# Side-chain replacements in a minibinder against protein-glutamate methylesterase

The target was a protein-glutamate methylesterase from Bacteroidota, or possibly one domain of it.

Target sequence: MQYEAVVIGVSAGGLAALSGILKELPVDFALPVIIIQHRSREERTLLEEVMQAKCRIRIKQADEKERIERSVVYFAPADYHLLIEKDRSFSLSRDMPVNFSRPSVDVLFMAASEVYGDRLIAMILTGAGKDGAEGVRAVRQRGGLTVAQDPEDAFFPDMPRAAIETGCVQYILKPTELKNLLLNIGGK

The site comprised two helical stretches of the target, around Leu15 and from Leu47 to Lys54, together with neighbouring loops carrying Glu43, Leu46 and Arg56. An 87-residue minibinder faced it with helices 2 and 3.

Starting binder: HHYTREEAMGMADRVVDKAEERIPEAEAALAEARGAGASEEVISDAATRASNLKRALEAGKKYKKMGGIESPMNVELIFLLLDVVYG

In silico complex, binder last:
């Protein structure tokens, strides 16, 4: 199966796990990586700059109408939902929060599943709450690969556990295994 | 249970100070690797280290200019910067 995008949902306590995965990605990683990190408007700066300081791969904030390119890690901006259009460009929305969150993991995953179908990898990492559970269901229903961080390894097991409880998670992996999966698929 | 603004600013001060100390050392190590004819991998690693320290310096300065916002995520970001400059 050839994949065309990775989507990741993460919340509280997850930046260390996320950085451990992203720092290992080569500069020419074959896929775009699109990330919902729950954050408030006060947290809208620094994330991308700090992650870039740990990584070789290009890190940036997703822009309205921007074409999605391989070998780039995109973070959803604070206080907007991040959507993917049929032409594989981003759009931003100020619609109401979903699961008390904007950006919401469910919103991105549902949009991505419509566009990428069975060529999508979706991952849920550590976080409080249940955001991402319905998104994982949507991804799986379209034939995408669904992964959750092992709840025993997560600082906040709630998000991975909620995803697993849908019955739609195919793999439960520790951060090292998540990294290895990505490198096998897109790292050459 | 969480860090105060003053504690977060103190950590950001440490990031800036350590980065300013380490950048000349990393630049010297890069120059030495090039002068010794080290492998492309060794030279690339040294160049990446110097670049990452400079990015951490700028991120630490930006955090301080913002007044040291002590949200949980911003504290996590400062810890990641400490890891860069002390690694």
């Amino acid at each position: 199966m050839q994949y065309e995008a990775v989507v990741i949902g993460v919340s509280a306590g997850g930046l260390a796990a996320l950085s451990g995965i992203l720092k290992e990605l080569p500069v020419d990683f074959a896929l775009p990586v699109i990330i919902i990190q729950h954050r408030s408007r006060e947290e809208r700066t620094l994330l991308e700059e700090v992650m870039q300081a740990k990584c070789r791969i290009r890190i940036k904030q997703a822009d309205e109408k921007e074409r999605i390119e391989r070998s780039v890690v995109y973070f959803a901006p604070a206080d907007y939902h991040l959507l993917i259009e049929k032409d594989r460009s981003f759009s931003l929305s100020r619609d109401m929060p979903v699961n008390f969150s904007r950006p919401s993991v469910d919103v991105l995953f549902m949009a991505a599943s419509e566009v990428y179908g069975d060529r999508l990898i979706a991952m849920i990492l550590t976080g409080a709450g249940k955001d991402g559970a319905e998104g994982v269901r949507a991804v799986r229903q379209r034939g995408g690969l669904t992964v959750a961080q092992d709840p025993e390894d997560a600082f906040f097991p709630d998000m991975p556990r909620a995803a697993i409880e849908t019955g739609c998670v195919q793999y439960i992996l520790k951060p090292t295994e998540l990294k290895n999966l990505l490198l096998n698929i897109g790292g050459k | 249970h969480h860090y105060t603004r003053e504690e977060a600013m103190g950590m950001a001060d440490r990031v800036v100070d350590k980065a300013e100390e380490r950048i000349p050392e990393a630049e010297a190590a890069l120059a030495e690797a090039r002068g010794a004819g080290a492998s492309e991998e060794v030279i690339s690693d040294a160049a990446t280290r110097a670049s990452n320290l400079k990015r951490a310096l700028e991120a630490g300065k930006k955090y301080k200019k913002m007044g040291g916002i002590e949200s949980p995520m911003n504290v996590e970001l400062i810890f990641l910067l400490l890891d860069v400059v002390y690694g």

Every structure and binding effect described here was computed, and none was measured. Each design was built from, and compared with, the best one so far, called the reference. Initially, that was the starting binder.

## Design 1: R55I/L77V

The bottom line on R55I/L77V was far poorer predicted binding. Binder Arg55, in helix 2, had rested against target Gln52 and Ala53, and Leu77, in helix 3, against target Leu15, Leu46, Leu47 and Val50. Shorter, beta-branched side chains may have fitted poorly, but no reliable pose emerged, and the two effects could not be separated.

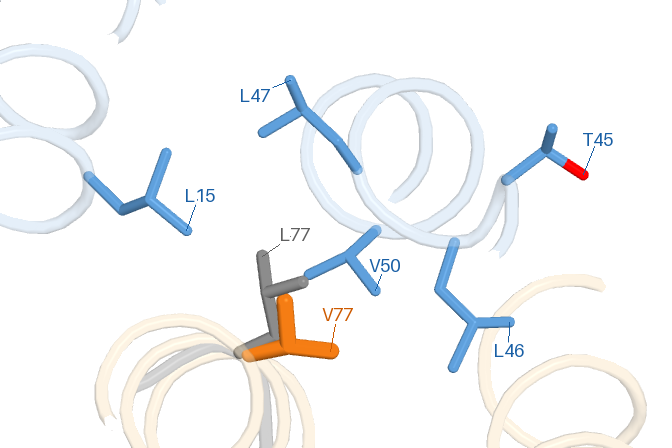
L77V is shown with target Leu15, Leu46, Leu47 and Val50, with the old side chain gray, the new one orange and target residues blue. Only one of the repeated predictions is pictured each time, with dashes for its possible hydrogen bonds; some don't hold up in repeat predictions, and the text doesn't count them.

## Design 2: K62M

The complex with the binder bearing K62M was predicted to be far looser than with the reference. In helix 2, Lys62 had touched target Leu46 and formed a salt bridge with target Glu49. Uncharged methionine kept only the Leu46 contact, and binder Thr48 also lost its hydrogen bond to target Arg56. The charge pair probably mattered.

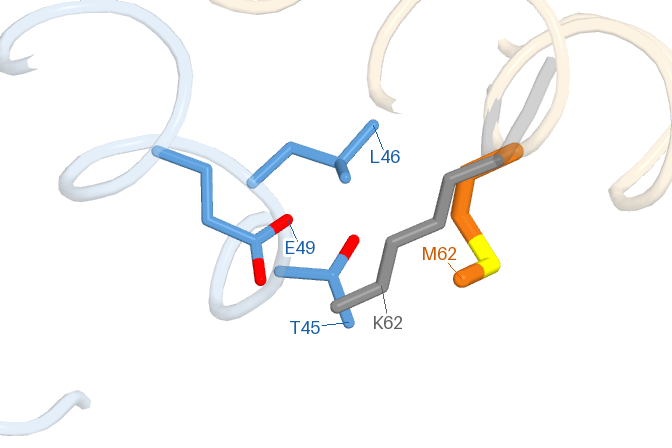
K62M is shown with target Thr45, Leu46 and Glu49.

## Design 3: M73R/V84W

The M73R/V84W variant, set against the reference, was a much weaker predicted binder. In helix 3, Met73 had contacted target Leu15, Arg39 and Glu43, and Val84 had lain against target Lys54. The variant could not be placed confidently. Repulsion from Arg39 and crowding by tryptophan were both plausible causes.

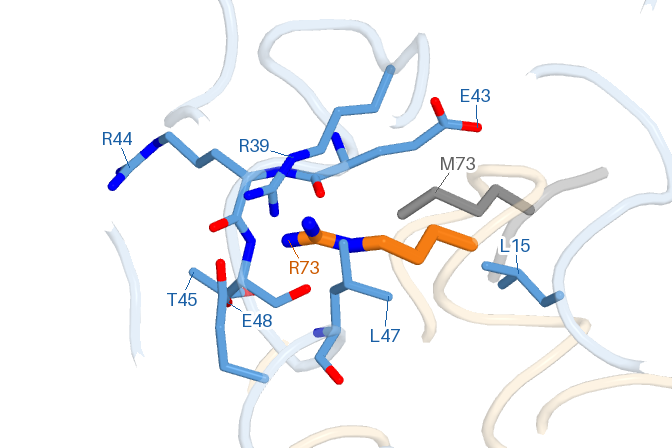
M73R is overlaid on the earlier pose, near target Leu15, Arg39 and Glu43.

## Design 4: L77S/D83E

For L77S/D83E, the prediction came down to far poorer binding. In helix 3, Leu77 had occupied the target's hydrophobic patch around Leu47, while Asp83 had paired with target Lys54. No dependable pose resulted. Since glutamate preserved the charge, small, polar serine was the likelier culprit.

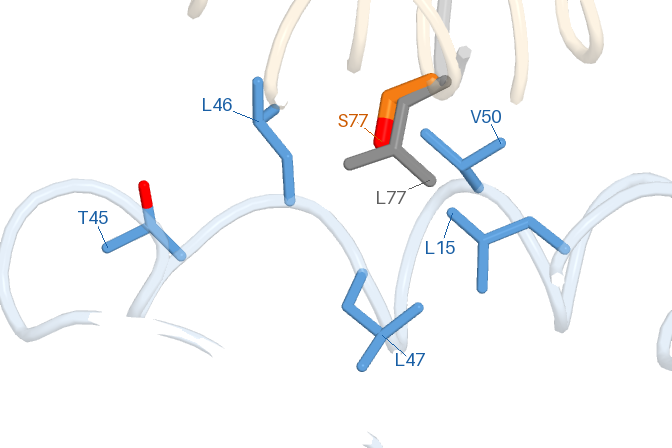
L77S is overlaid on the earlier pose, among target Leu15, Leu46, Leu47 and Val50.

## Design 5: N52H

With N52H, the modelled complex was tighter than with the reference. In helix 2, Asn52 had touched target Ala53 and hydrogen-bonded to its backbone. Histidine kept these interactions, added a hydrogen bond to the target's Cys55 backbone, and lay against Lys54 and Cys55. Its ring apparently suited the end of the target helix by offering both polar atoms and a flat surface. This design became the reference.

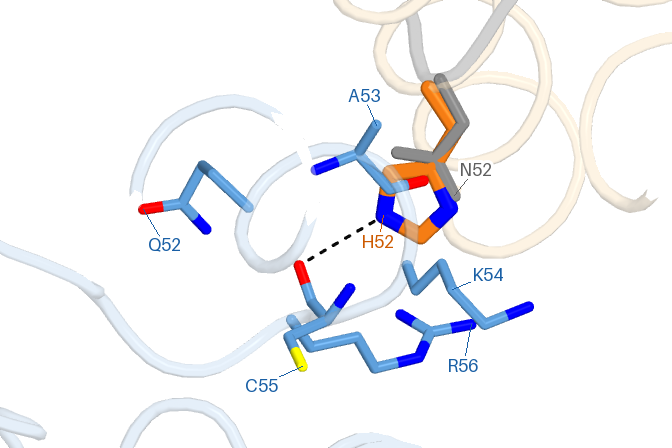
N52H is shown with target Ala53, Lys54 and Cys55.

## Design 6: N74Q/L80R

Compared with the reference, N74Q/L80R was computed to bind far more weakly. In helix 3, Asn74 had only grazed target Glu43, whereas Leu80 had nestled against target Val50 and Lys54. The variant's placement was uncertain, but arginine may have been unwelcome between a nonpolar side chain and another positive charge.

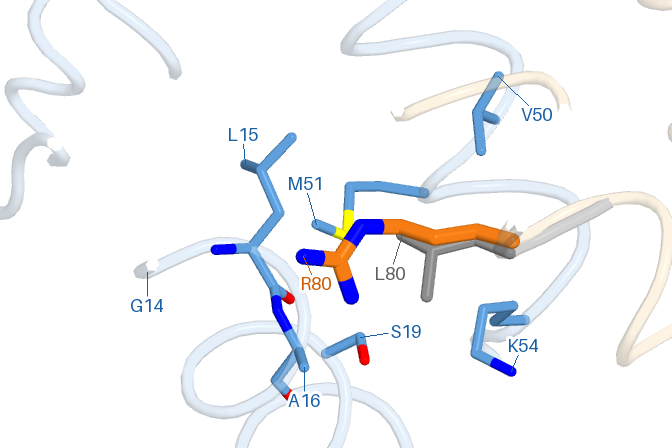
L80R is overlaid on the earlier pose, near target Ser19, Val50 and Lys54.

## Design 7: R55K/L77I

The verdict on R55K/L77I was much poorer predicted binding. Binder Arg55 had contacted target Gln52 and Ala53, and binder Leu77 the hydrophobic patch. Although the replacements conserved charge and hydrophobicity, no trustworthy pose remained, suggesting that shape mattered at one or both positions.

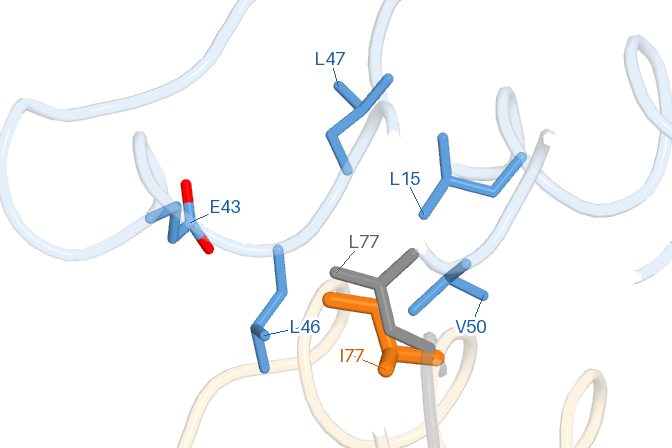
L77I is shown with target Leu15, Leu46, Leu47 and Val50.

## Design 8: L77R

The binder bearing L77R was expected to form a far looser complex than the reference did. Leucine's contacts with target Leu15, Leu46, Leu47 and Val50 gave way to no convincing arrangement. This replacement isolated position 77, and the likely explanation was the cost of burying a charge among hydrocarbon side chains.

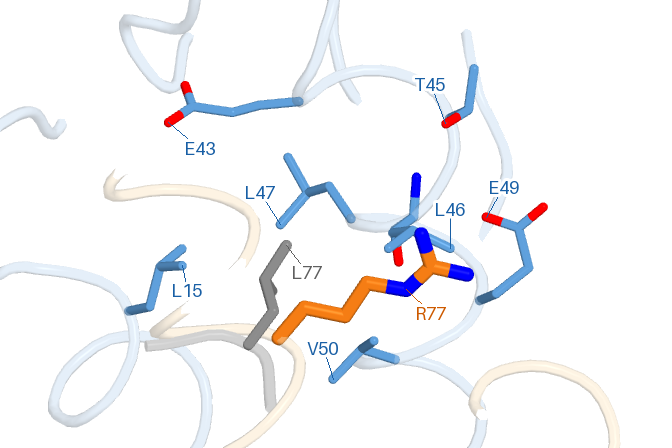
L77R is overlaid on the earlier pose, among target Leu15, Leu46, Leu47 and Val50.

## Design 9: A8T/D83E

The A8T/D83E variant was a stronger predicted binder than the reference. Position 8, in helix 1, had no persistent target contact before or after, and Glu83 retained aspartate's salt bridge to target Lys54.

Elsewhere, binder Lys62 gained packing against target Glu49, binder Met73 traded packing against target Glu43 for Thr45, and binder Asn74 gained a hydrogen bond to the target's Arg44 backbone. Glutamate's longer reach may have let the interface resettle, though neither replacement was tested alone. Both were carried forward alongside N52H.

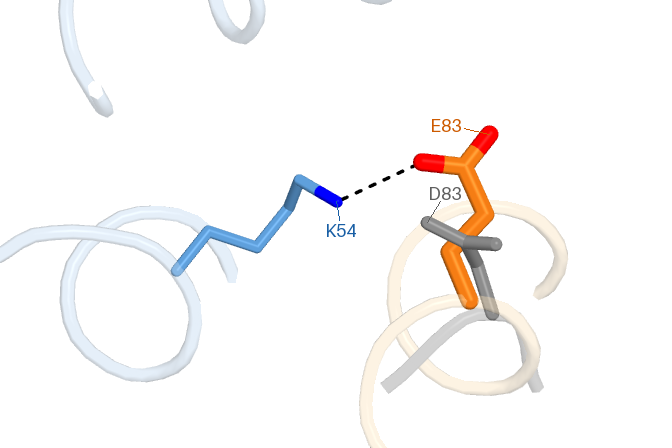
D83E is shown with target Lys54.

## Design 10: M66E/L77M

The bottom line on M66E/L77M was far poorer computed binding. Met66, in helix 2, had leaned on target Arg44, and binder Leu77 on target Leu15, Leu47 and Val50. Glutamate could in principle have paired with Arg44, and methionine kept position 77 nonpolar, yet no reliable pose emerged. Either replacement might have disturbed the packing.

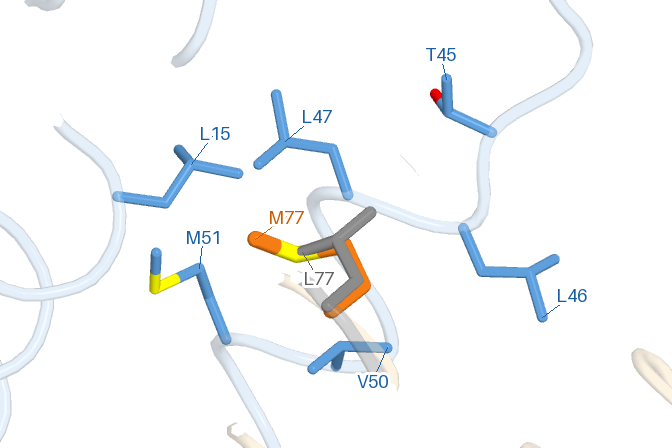
L77M is overlaid on the earlier pose, among target Leu15, Leu47 and Val50.

## Design 11: S44Q/E58K

The complex carrying S44Q/E58K was predicted to be looser than the reference complex. In helix 2, serine and glutamine at position 44 both merely brushed target Arg56. Binder Glu58 had grazed target Glu49, while Lys58 found no lasting partner, despite its complementary charge. These marginal contacts did not explain the loss.

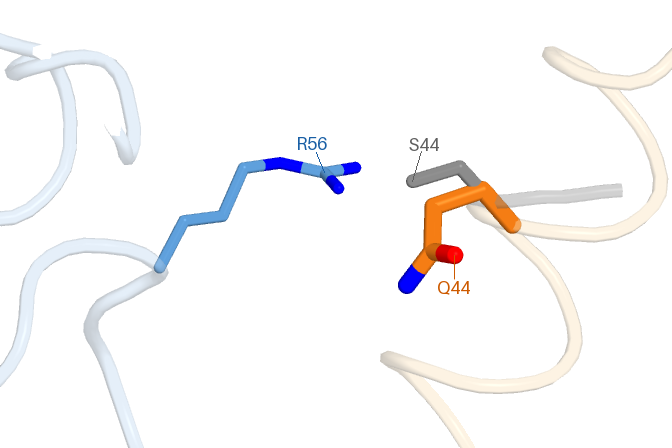
S44Q is shown with target Arg56.

## Design 12: A12L/T48V

Set against the reference, A12L/T48V was modelled as a stronger binder. Neither alanine nor leucine at position 12, in helix 1, consistently touched the target. In helix 2, Val48 gave up threonine's hydrogen bond to target Arg56 but still lay against that residue, and binder Tyr63 gained a hydrogen bond to the target's Leu46 backbone.

Valine may have suited arginine's hydrocarbon stem, or Leu12 may have steadied the binder's fold. Their contributions were not separated, and both entered the reference.

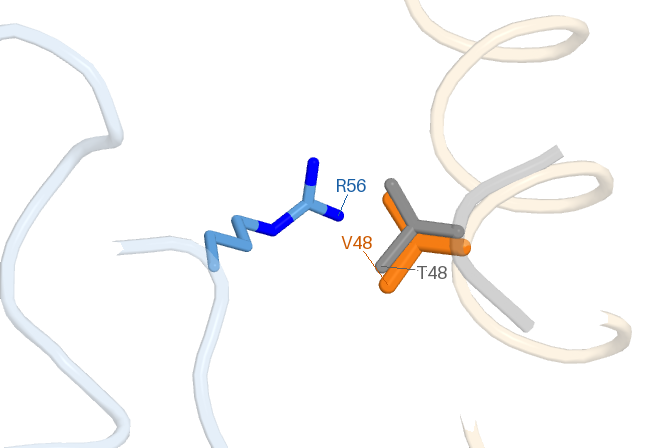
T48V is shown with target Arg56.

## Design 13: H52Y/L81Y

For H52Y/L81Y, the upshot was far poorer predicted binding. Binder His52 had hydrogen-bonded to the backbone of target Ala53 and Cys55, and Leu81, in helix 3, had touched target Val50. The variant had no credible pose, perhaps because tyrosine was too bulky at one or both positions.

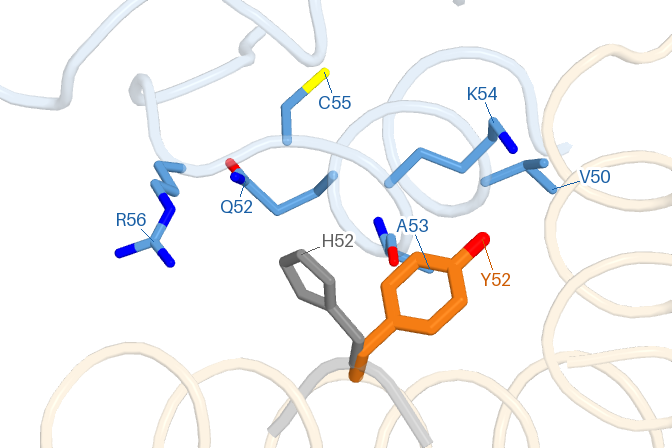
H52Y is overlaid on the earlier pose, near target Ala53, Lys54 and Cys55.

## Design 14: H52A/A59W

With H52A/A59W, the computed complex was much looser than with the reference. Alanine removed the ring that had bonded to the target's backbone. Tryptophan added bulk in helix 2, where Ala59 had just reached target Leu46 and Val50. Lost bonds or crowding could have explained why no secure placement was found.

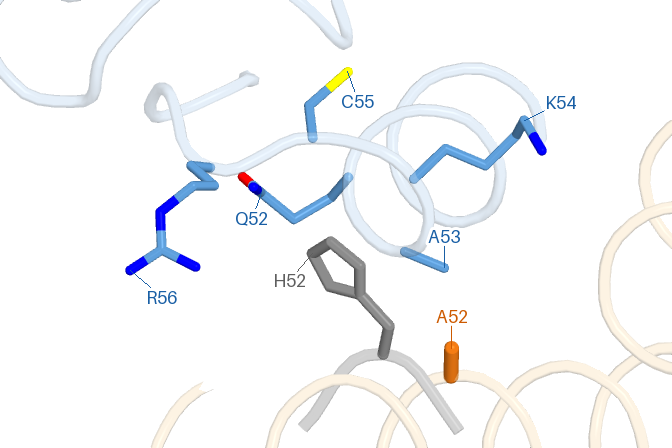
H52A is shown with target Ala53, Lys54 and Cys55.

## Design 15: E76K/L80R

The E76K/L80R variant was expected to be a far weaker binder than the reference. In helix 3, Glu76 had hydrogen-bonded to the backbone of target Gly13, Gly14 and Leu15, and Leu80 had contacted target Ser19, Val50 and Lys54. No dependable pose survived. Backbone NH groups at the start of a helix generally favor carboxylates, so lysine probably fitted poorly, although L80R, shared with design 6, might have sufficed.

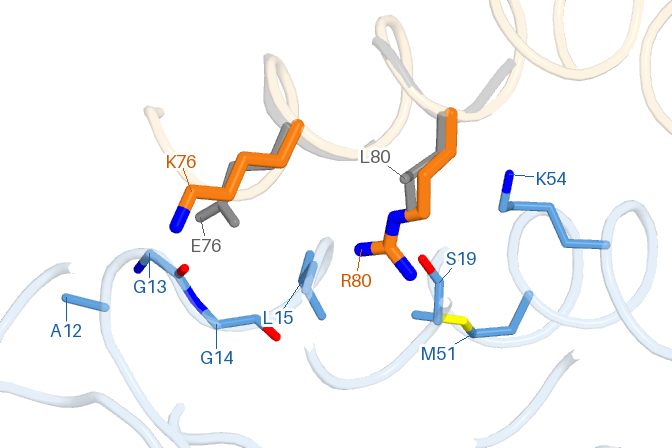
L80R and E76K are overlaid on the earlier pose, near target Gly13, Gly14, Leu15, Ser19 and Lys54.

## Design 16: H52V/E76T

The verdict on H52V/E76T was much poorer predicted binding. Binder His52 and Glu76 had held the target's backbone near Ala53 and Gly14, respectively. Valine's side chain could not hydrogen-bond, and threonine was probably too short, so both anchors may have been lost. The resulting pose was too uncertain to confirm this.

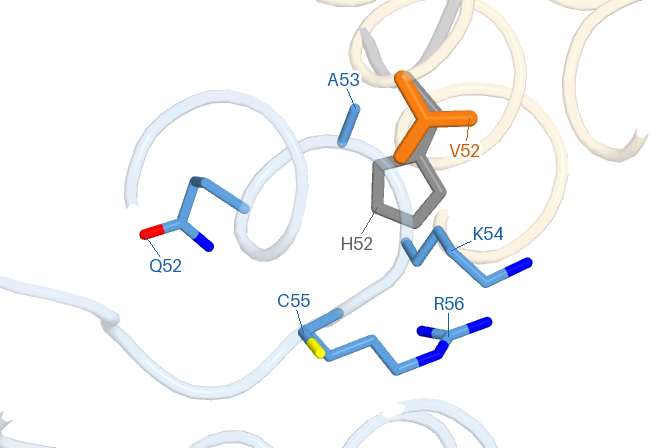
H52V is overlaid on the earlier pose, near target Ala53, Lys54 and Cys55.

## What the target wanted from a binder

Design 12 was the best overall, carrying A8T/A12L/T48V/N52H/D83E. Its interface was modelled confidently, and its predicted binding was far better than the starting binder's.

Final binder: HHYTREETMGMLDRVVDKAEERIPEAEAALAEARGAGASEEVISDAAVRASHLKRALEAGKKYKKMGGIESPMNVELIFLLLEVVYG

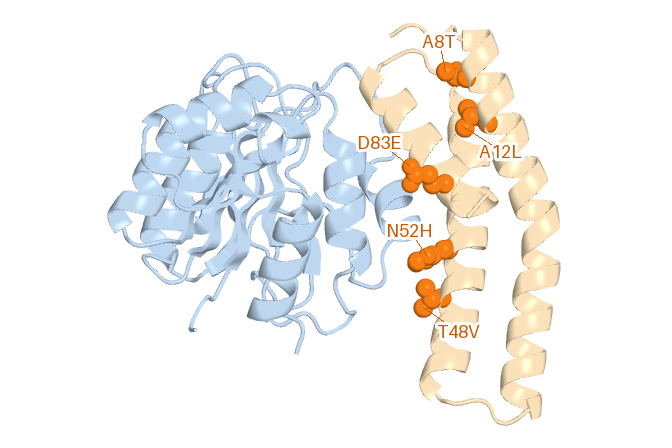
The final complex is shown with the target pale blue, the binder pale orange and side chains differing from the start as orange spheres.

The predictions favored a nonpolar centre on binder helix 3, with Met73, Leu77, Leu80, Leu81 and Val84 covering the target from Leu15 and Leu47 across to Val50 and Lys54. Every design that replaced Leu77 fared far worse, although only arginine was tested alone.

Around that centre, they favored binder His52 and Glu76 as partners for the target's backbone, Lys62 opposite target Glu49, and an acid at position 83 opposite target Lys54. Valine was accommodated at binder position 48, beside target Arg56. Among the gains, only that of His52 was isolated.

Taken together, the predictions argued against putting charges or bulky aromatics into the nonpolar centre, neutralizing binder Lys62, or shortening the side chains that reached the target's backbone.